User: The target is Sigma-70 region 2 from Sphingobacterium nematocida: MIVKTNMPTTIDTYWDKFLNGDKFAFEQIYRSLVPQLYEYGMRHYKDETLVRDAIQDVFVKFWESRAKLKNITSPKHYLLVAMKKRP

The starting design is a 90-residue minibinder: GISDAEAERETRPLRRLGVSPSDFRAALRFLRRLERRGLASPSAEDDARRVRRFFRSGEADDADVDVDVDLSDDALFFATRAAYDYLARQ

Folding the sequences together gives this model.
């Protein structure tokens, strides 16, 4: 029997603490995802100010809504969808 | 220093938390002072607590620091995070 070990991501490591209101955990998740959201945003919007505003807005809402996020499967995908839904 | 237009832009997504351009400017000024003293922390949570403790300890008699001490812990954290992000781009 072959045992396959999965190395936890930063998000896996800090997810439960983040849900429980740990700002350090949130900061680790933030740091791991911001570069990817920035890259996505610049590819689609081509306006750095708009992209940075969008990222901060979705992360503020992500923090505020954390109690409702226990069952999401992909924090990255959730945040990307939130960026796309912004007016 | 940071211009009024830049401070307004940097705080636009944070206004729902009560963060003003003045609050952001004060956080940025404080972080720059920490950096010059070799005390800068990579953690916005740690430095936000330092800003608030600095004001509460009575050591904040510096007229150049204008952080609203009634900001929520969340608002101060996000203002400090934004100030760090701004400094990283400079």
């Amino acid at each position: 029997m072959i045992v396959k070990t999965n190395m936890p991501t930063t998000i896996d490591t800090y997810w439960d603490k983040f849900l429980n209101g740990d700002k350090f955990a949130f900061e680790q998740i933030y740091r791991s995802l911001v570069p990817q959201l920035y890259e996505y945003g610049m590819r689609h919007y081509k306006d750095e100010t708009l992209v940075r505003d969008a990222i901060q807005d979705v992360f503020v809402k992500f923090w505020e809504s954390r109690a409702k996020l226990k069952n999401i499967t992909s924090p990255k995908h959730y945040l990307l969808v939130a960026m796309k839904k912004r007016p | 220093g940071i211009s009024d237009a830049e401070a307004e832009r940097e705080t636009r997504p944070l206004r729902r938390l009560g963060v003003s351009p003045s609050d952001f400017r004060a956080a940025l000024r404080f972080l720059r002072r920490l950096e010059r003293r070799g005390l800068a922390s990579p953690s916005a949570e740690d430095d936000a607590r330092r800003v608030r403790r600095f004001f509460r300890s009575g050591e904040a008699d510096d007229a150049d620091v204008d952080v609203d001490v009634d900001l929520s812990d969340d608002a101060l954290f996000f203002a400090t995070r934004a100030a760090y992000d701004y400094l990283a781009r400079q």

Where do they meet?

Advisor: On a helical target surface where F26, Y30, V60 and W63 lie among polar and charged residues, including K23, E27, R31, D53 and Q56. The binder mainly uses helices 1 and 5, plus helix 3 and the loop before it. All structures and binding effects here are computed predictions, so experiments might show otherwise.

User: Do E45I, D74E and F78V together impair binding?

Advisor: Yes, predicted binding is severely impaired. Originally, binder E45 touches target K23, D74 bonds with target K23 and W63, and F78 rests against target F26, V60 and W63. The mutant has no reliable pose, and no single substitution can be blamed.

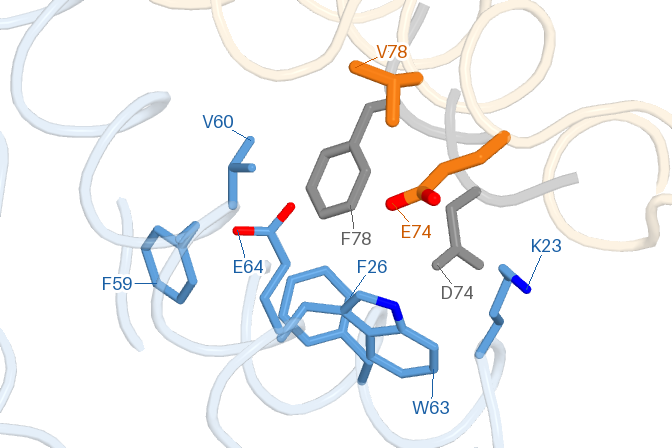
D74E and F78V overlaid on the earlier pose near target K23, F26, V60 and W63, with old side chains gray, new ones orange and target residues blue. Only one of the repeated predictions is pictured each time, with dashes for its possible hydrogen bonds; the description keeps to bonds found in a majority of the models.

User: Is the binder improved by F78Q alone?

Advisor: It appears not; predicted binding worsens sharply, with no dependable placement. Polar glutamine probably cannot replace this helix 5 ring against the hydrophobic patch of target F26, V60 and W63.

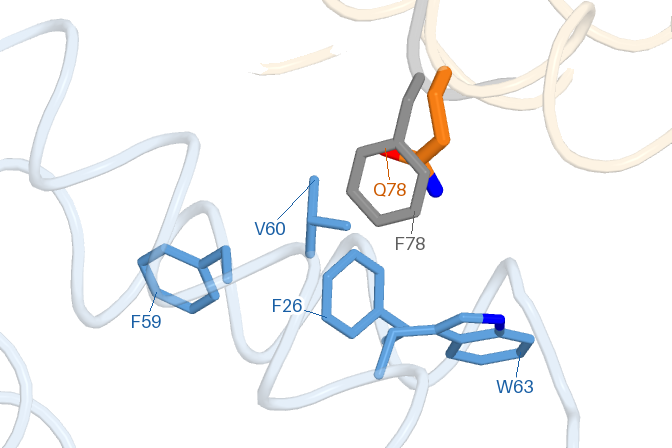
F78Q overlaid on the earlier pose beside target F26, F59, V60 and W63.

User: What consequence do P42F, D73E and D74E have?

Advisor: Predicted binding becomes weaker. Binder loop position 42 keeps its backbone hydrogen bond to target R31, and E73 gains a salt bridge to target K23. However, E74 loses the aspartate's bridge to target K23 and hydrogen bond to W63, which may outweigh that gain.

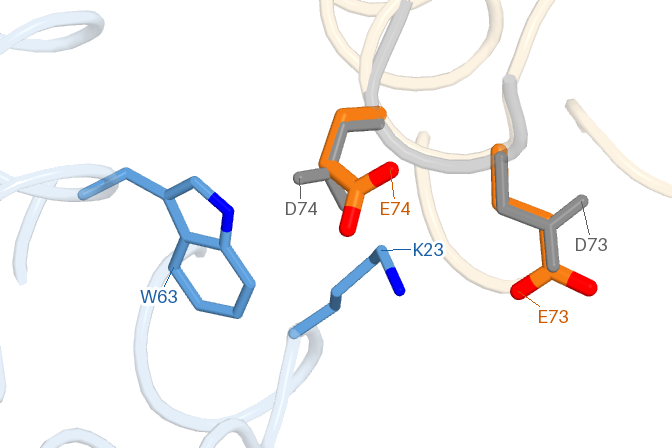
D74E and D73E beside target K23 and W63.

User: If we swap in P13G, does the binder hold on any differently?

Advisor: Yes, it is predicted to hold on better, and becomes the incumbent, the design later mutants build on. The helix 1 proline lay against target D53, Q56 and D57. Glycine instead makes a backbone hydrogen bond to Q56, as does binder E10, while binder L14 settles against the same residue. Removing the ring plausibly lets the helix sit closer.

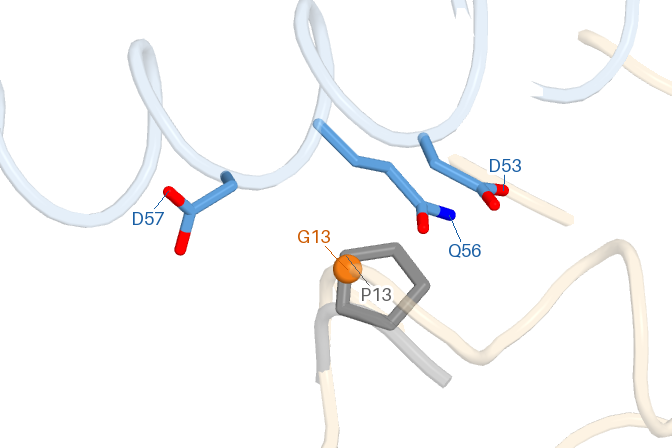
P13G beside target D53, Q56 and D57.

User: Does R9F impair binding?

Advisor: Yes, modelled binding is impaired. The helix 1 arginine only grazes target T49 and D53. Phenylalanine contacts target T49 and L50, but binder F78 loses target F59, suggesting that the new packing disturbs the fit elsewhere.

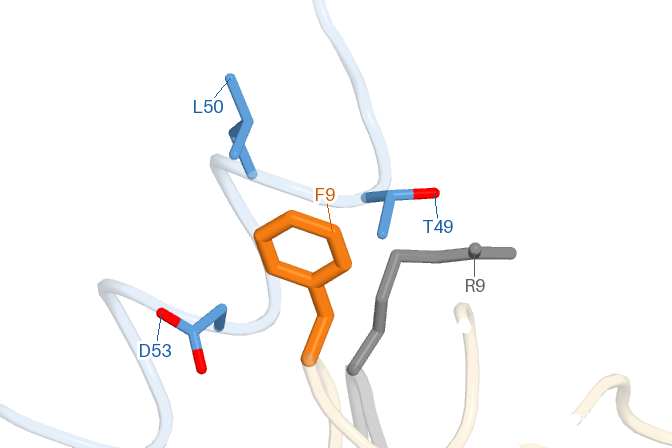
R9F near target T49, L50 and D53, with the old binder overlaid on the new pose.

User: Is the incumbent improved by G13Y, D85F and R89D?

Advisor: It appears not; predicted binding is far worse, with no trustworthy pose. In the incumbent, G13 and D85 hydrogen-bond to target Q56 and Y30 respectively, and R89 lies against target R52. Tyrosine may crowd helix 1's approach, though its effect is not isolated.

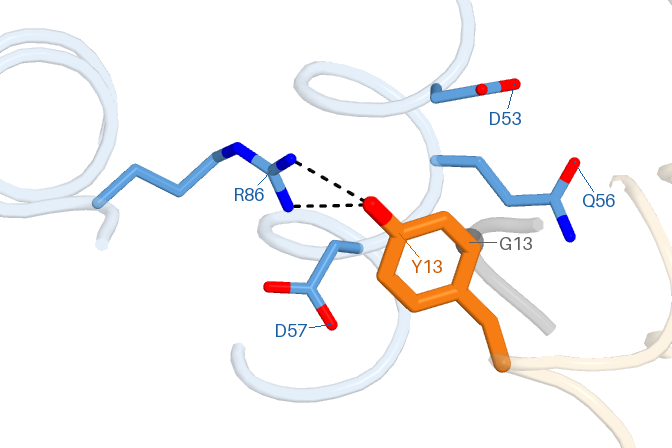
G13Y near target D53, Q56 and D57.

User: What consequence do E10D, R16Y and D73L have?

Advisor: Computed binding becomes much weaker. Beforehand, binder E10 bonds to target Q56, R16 touches target V60 and K61, and D73 brushes target K23. The mutant cannot be placed reliably, so the cause is unresolved.

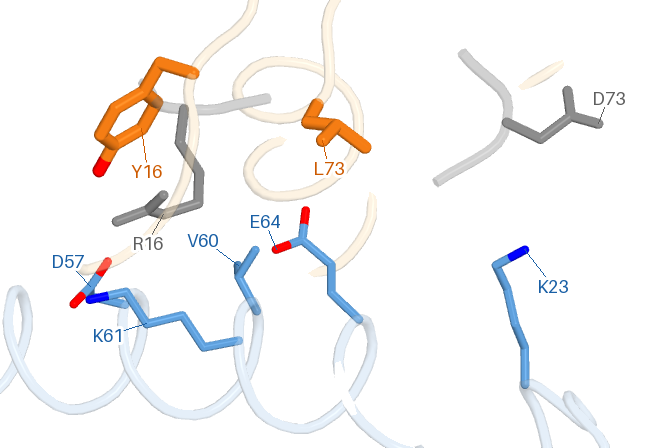
R16Y and D73L overlaid on the earlier pose near target K23, V60 and K61.

User: With L14W, E45K and F78Y, does the binder hold on differently?

Advisor: Yes, it is predicted to lose much of its hold, and its position becomes uncertain. Larger side chains might not fit where L14 meets target Q56 and F78 meets the hydrophobic patch. Lysine could also repel target K23, which E45 touches.

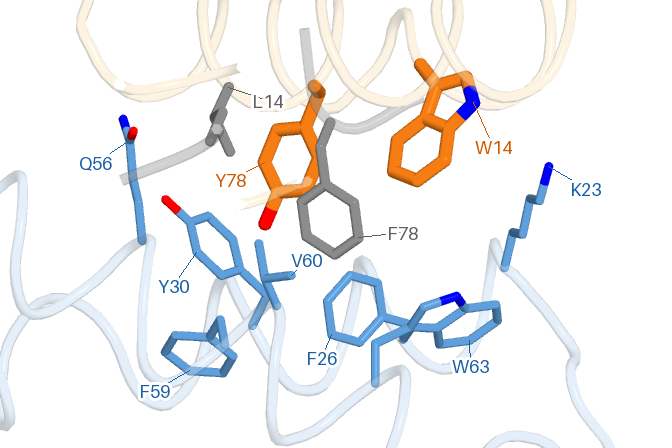
F78Y and L14W near target F26, Q56, V60 and W63.

User: Do R9V, S43Q and D85G impair binding?

Advisor: Yes, predicted binding suffers greatly, and no convincing pose emerges. Binder R9 makes little contact, but loop residue S43 hydrogen-bonds to target E27, and D85 to target Y30. Disrupting those bonds, or loosening helix 5 with glycine, could be responsible.

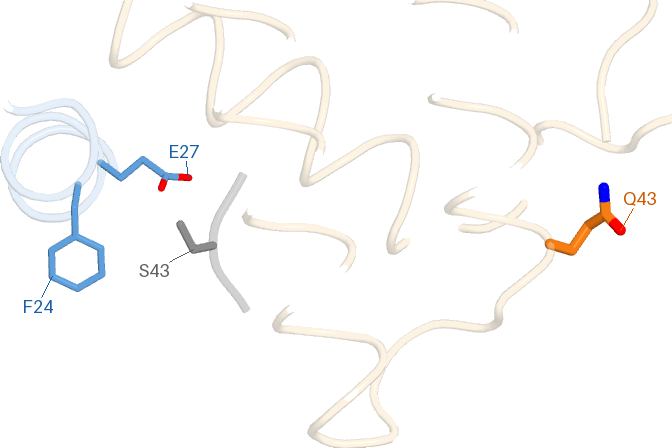
S43Q overlaid on the earlier pose beside target F24 and E27.

User: Is the binder improved by R81L?

Advisor: It appears so; predicted binding improves, making this the incumbent. The helix 5 arginine formed a salt bridge with target E27 and touched Y30, but sat near the target's positive R31. Leucine lies against both E27 and Y30. Relief of repulsion may outweigh losing the bridge and the contacts of binder S43 and F77 with E27.

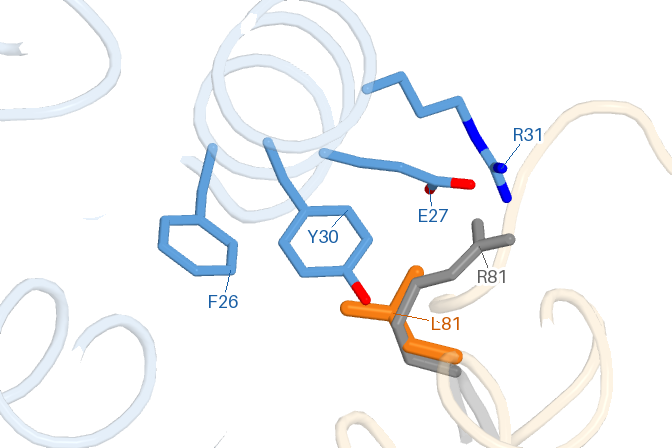
R81L beside target E27, Y30 and R31.

User: What consequence does L14Q have?

Advisor: Expected binding becomes weaker. Both residues contact target Q56 from helix 1, and binder R16 even gains target V60, so the contacts do not explain the decline. Leucine's hydrophobicity may matter.

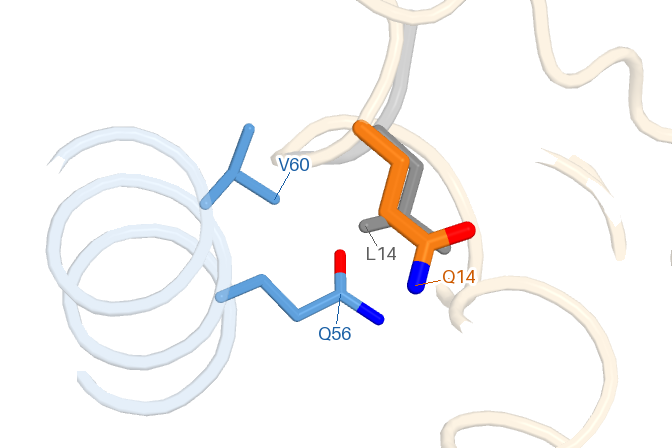
L14Q beside target Q56 and V60.

User: If we swap in T11R, F78L and Y86W, does the hold change?

Advisor: Yes, the modelled hold is far weaker. Binder position 11 still only skims target Q56, and binder position 86 still lacks a lasting contact. L78 keeps target F26 and V60 but loses F59 and W63, while binder G13 and D85 lose their hydrogen bonds. Poorer coverage of the patch is a likely contributor.

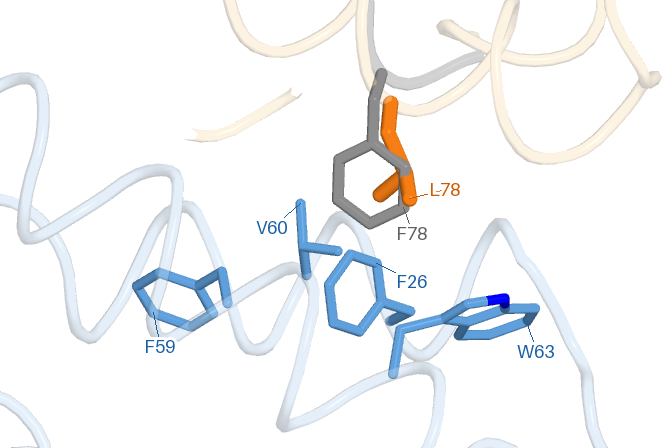
F78L beside target F26, F59, V60 and W63.

User: Do E35Y, A44V and D61A impair binding?

Advisor: No, they improve predicted binding, and all three enter the incumbent. In helix 3, V44 keeps alanine's backbone hydrogen bond to target E27 and adds packing against it, while binder L81 loses that contact. Binder positions 35 and 61 make no persistent target contact before or after. Valine is thus a plausible contributor, but the gain belongs to the combination.

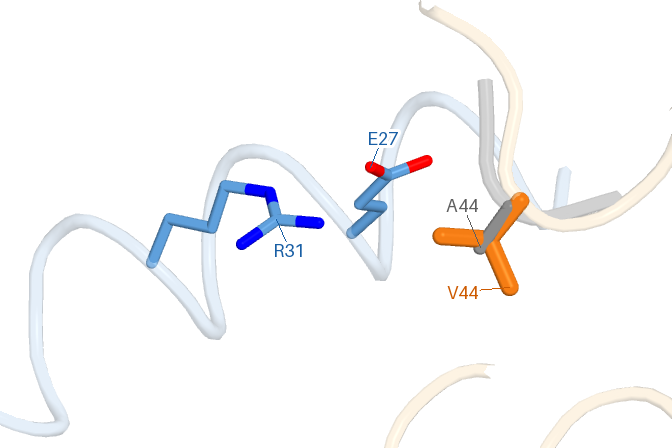
A44V beside target E27 and R31.

User: Is the incumbent improved by Y84L?

Advisor: It appears not; predicted binding hardly changes, so Y84 stays. Neither residue steadily engages the target from this helix 5 position. Binder D85 gains a salt bridge to target R31 without evident benefit.

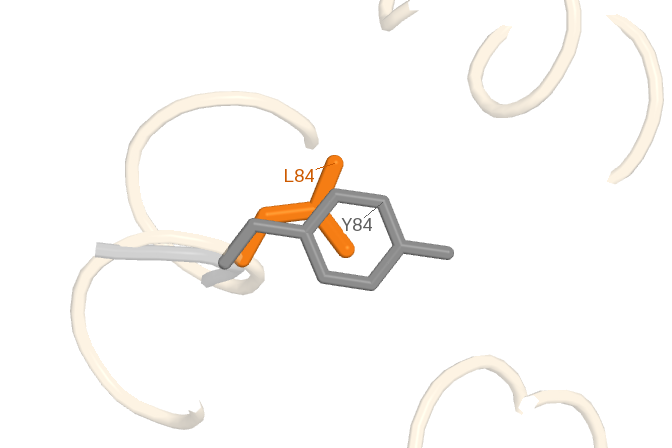
Y84L, with no target residue close enough to draw.

User: What consequence does R16E have?

Advisor: Essentially none; computed binding is about the same, and R16 stays. Arginine touches target K61 and forms a salt bridge with E64, whereas glutamate sits near the target's negative D57. That exchange looks unfavorable, so these helix 1 contacts may count for little.

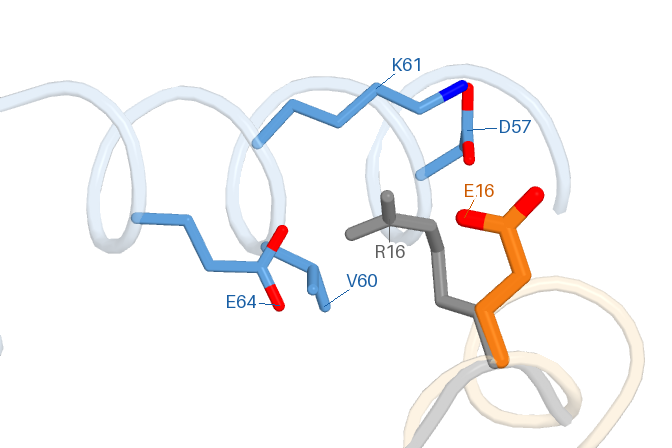
R16E near target D57, K61 and E64.

User: With R9L, V44A and A82E, does the binder hold on differently?

Advisor: Yes, its predicted hold drops steeply, leaving no credible pose. In the incumbent, R9 touches target T49, V44 lies against target E27, and A82 just reaches target Q56. Earlier designs dock with A44, so that reversal alone seems an insufficient explanation.

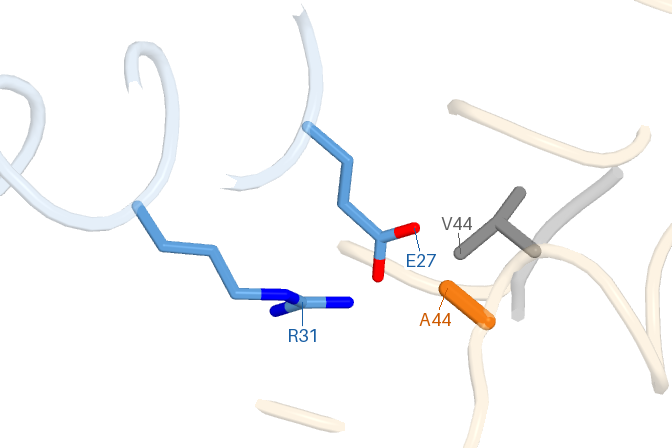
V44A overlaid on the earlier pose beside target E27 and R31.

User: Does V44E impair binding?

Advisor: Yes, predicted binding is heavily impaired. Glutamate gains a salt bridge to target R31, but replaces valine's packing and backbone bond to target E27 with neighboring negative charges. Those costs probably dominate.

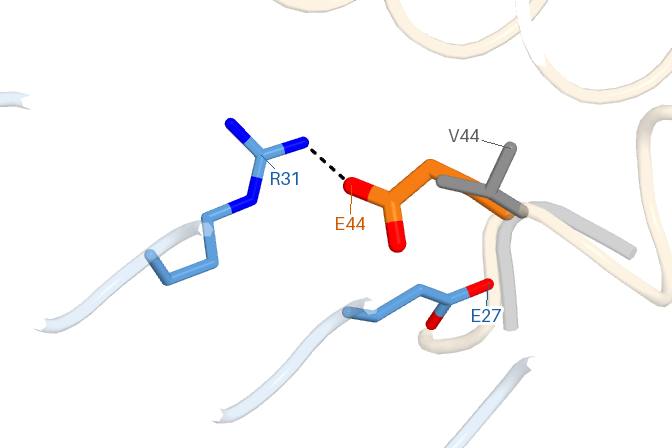
V44E beside target E27 and R31.

User: Is the binder improved by L14E?

Advisor: It appears not; modelled binding worsens greatly, and the pose is uncertain. Leucine rests against target Q56. Since glutamine also does worse, this position seems to prefer a nonpolar side chain, with negative charge especially costly.

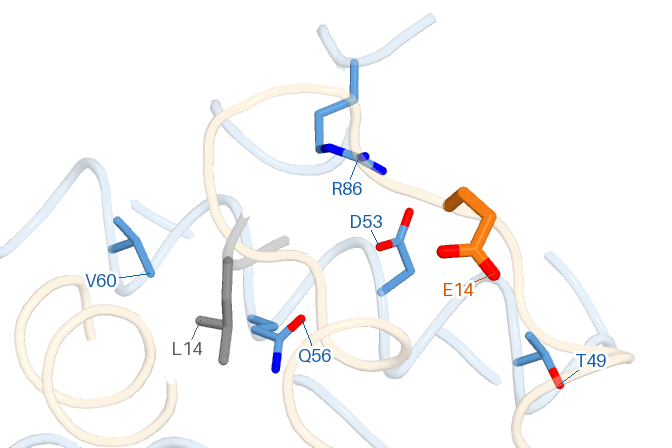
L14E overlaid on the earlier pose near target D53, Q56 and V60.

User: Which design is best overall?

Advisor: The incumbent carrying P13G, E35Y, A44V, D61A and R81L has a confidently modelled interface and is predicted to bind far better than the start: GISDAEAERETRGLRRLGVSPSDFRAALRFLRRLYRRGLASPSVEDDARRVRRFFRSGEAADADVDVDVDLSDDALFFATLAAYDYLARQ

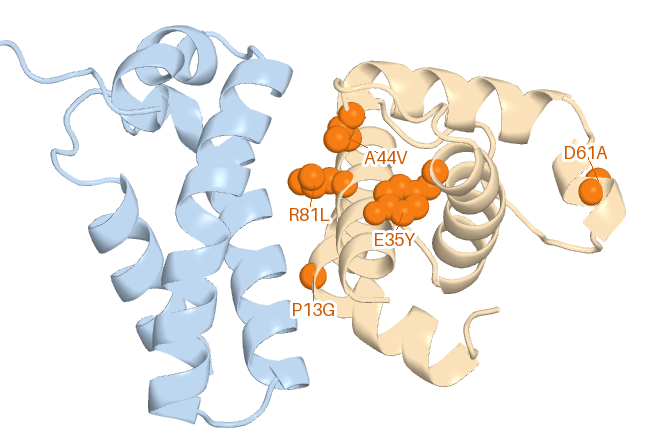
The final complex, with the target pale blue, the binder pale orange and side chains that differ from the start as orange spheres.

User: What does this target want from a binder?

Advisor: In helix 5, the predictions favor phenylalanine at 78 against target F26, V60 and W63, and leucine over arginine at 81 against target Y30. In helix 1, they favor tiny G13 and nonpolar L14 at target Q56. In helix 3, uncharged V44 appears to suit target E27.

The best design also retains F77 against target K23 and F26, D74 bonding to target K23 and W63, and D85 bonding to target Y30, though none is tested alone. Binder positions 16 and 84 each tolerate the one substitution tried.

The predictions disfavor glutamine at binder position 78, polar residues at 14, phenylalanine at 9 and negative charge at 44. Valine, leucine and tyrosine at 78, and tyrosine at 13, also fare badly, though only tested in combinations. Around target E27 and R31, they favor nonpolar packing over a salt bridge that brings a like charge alongside.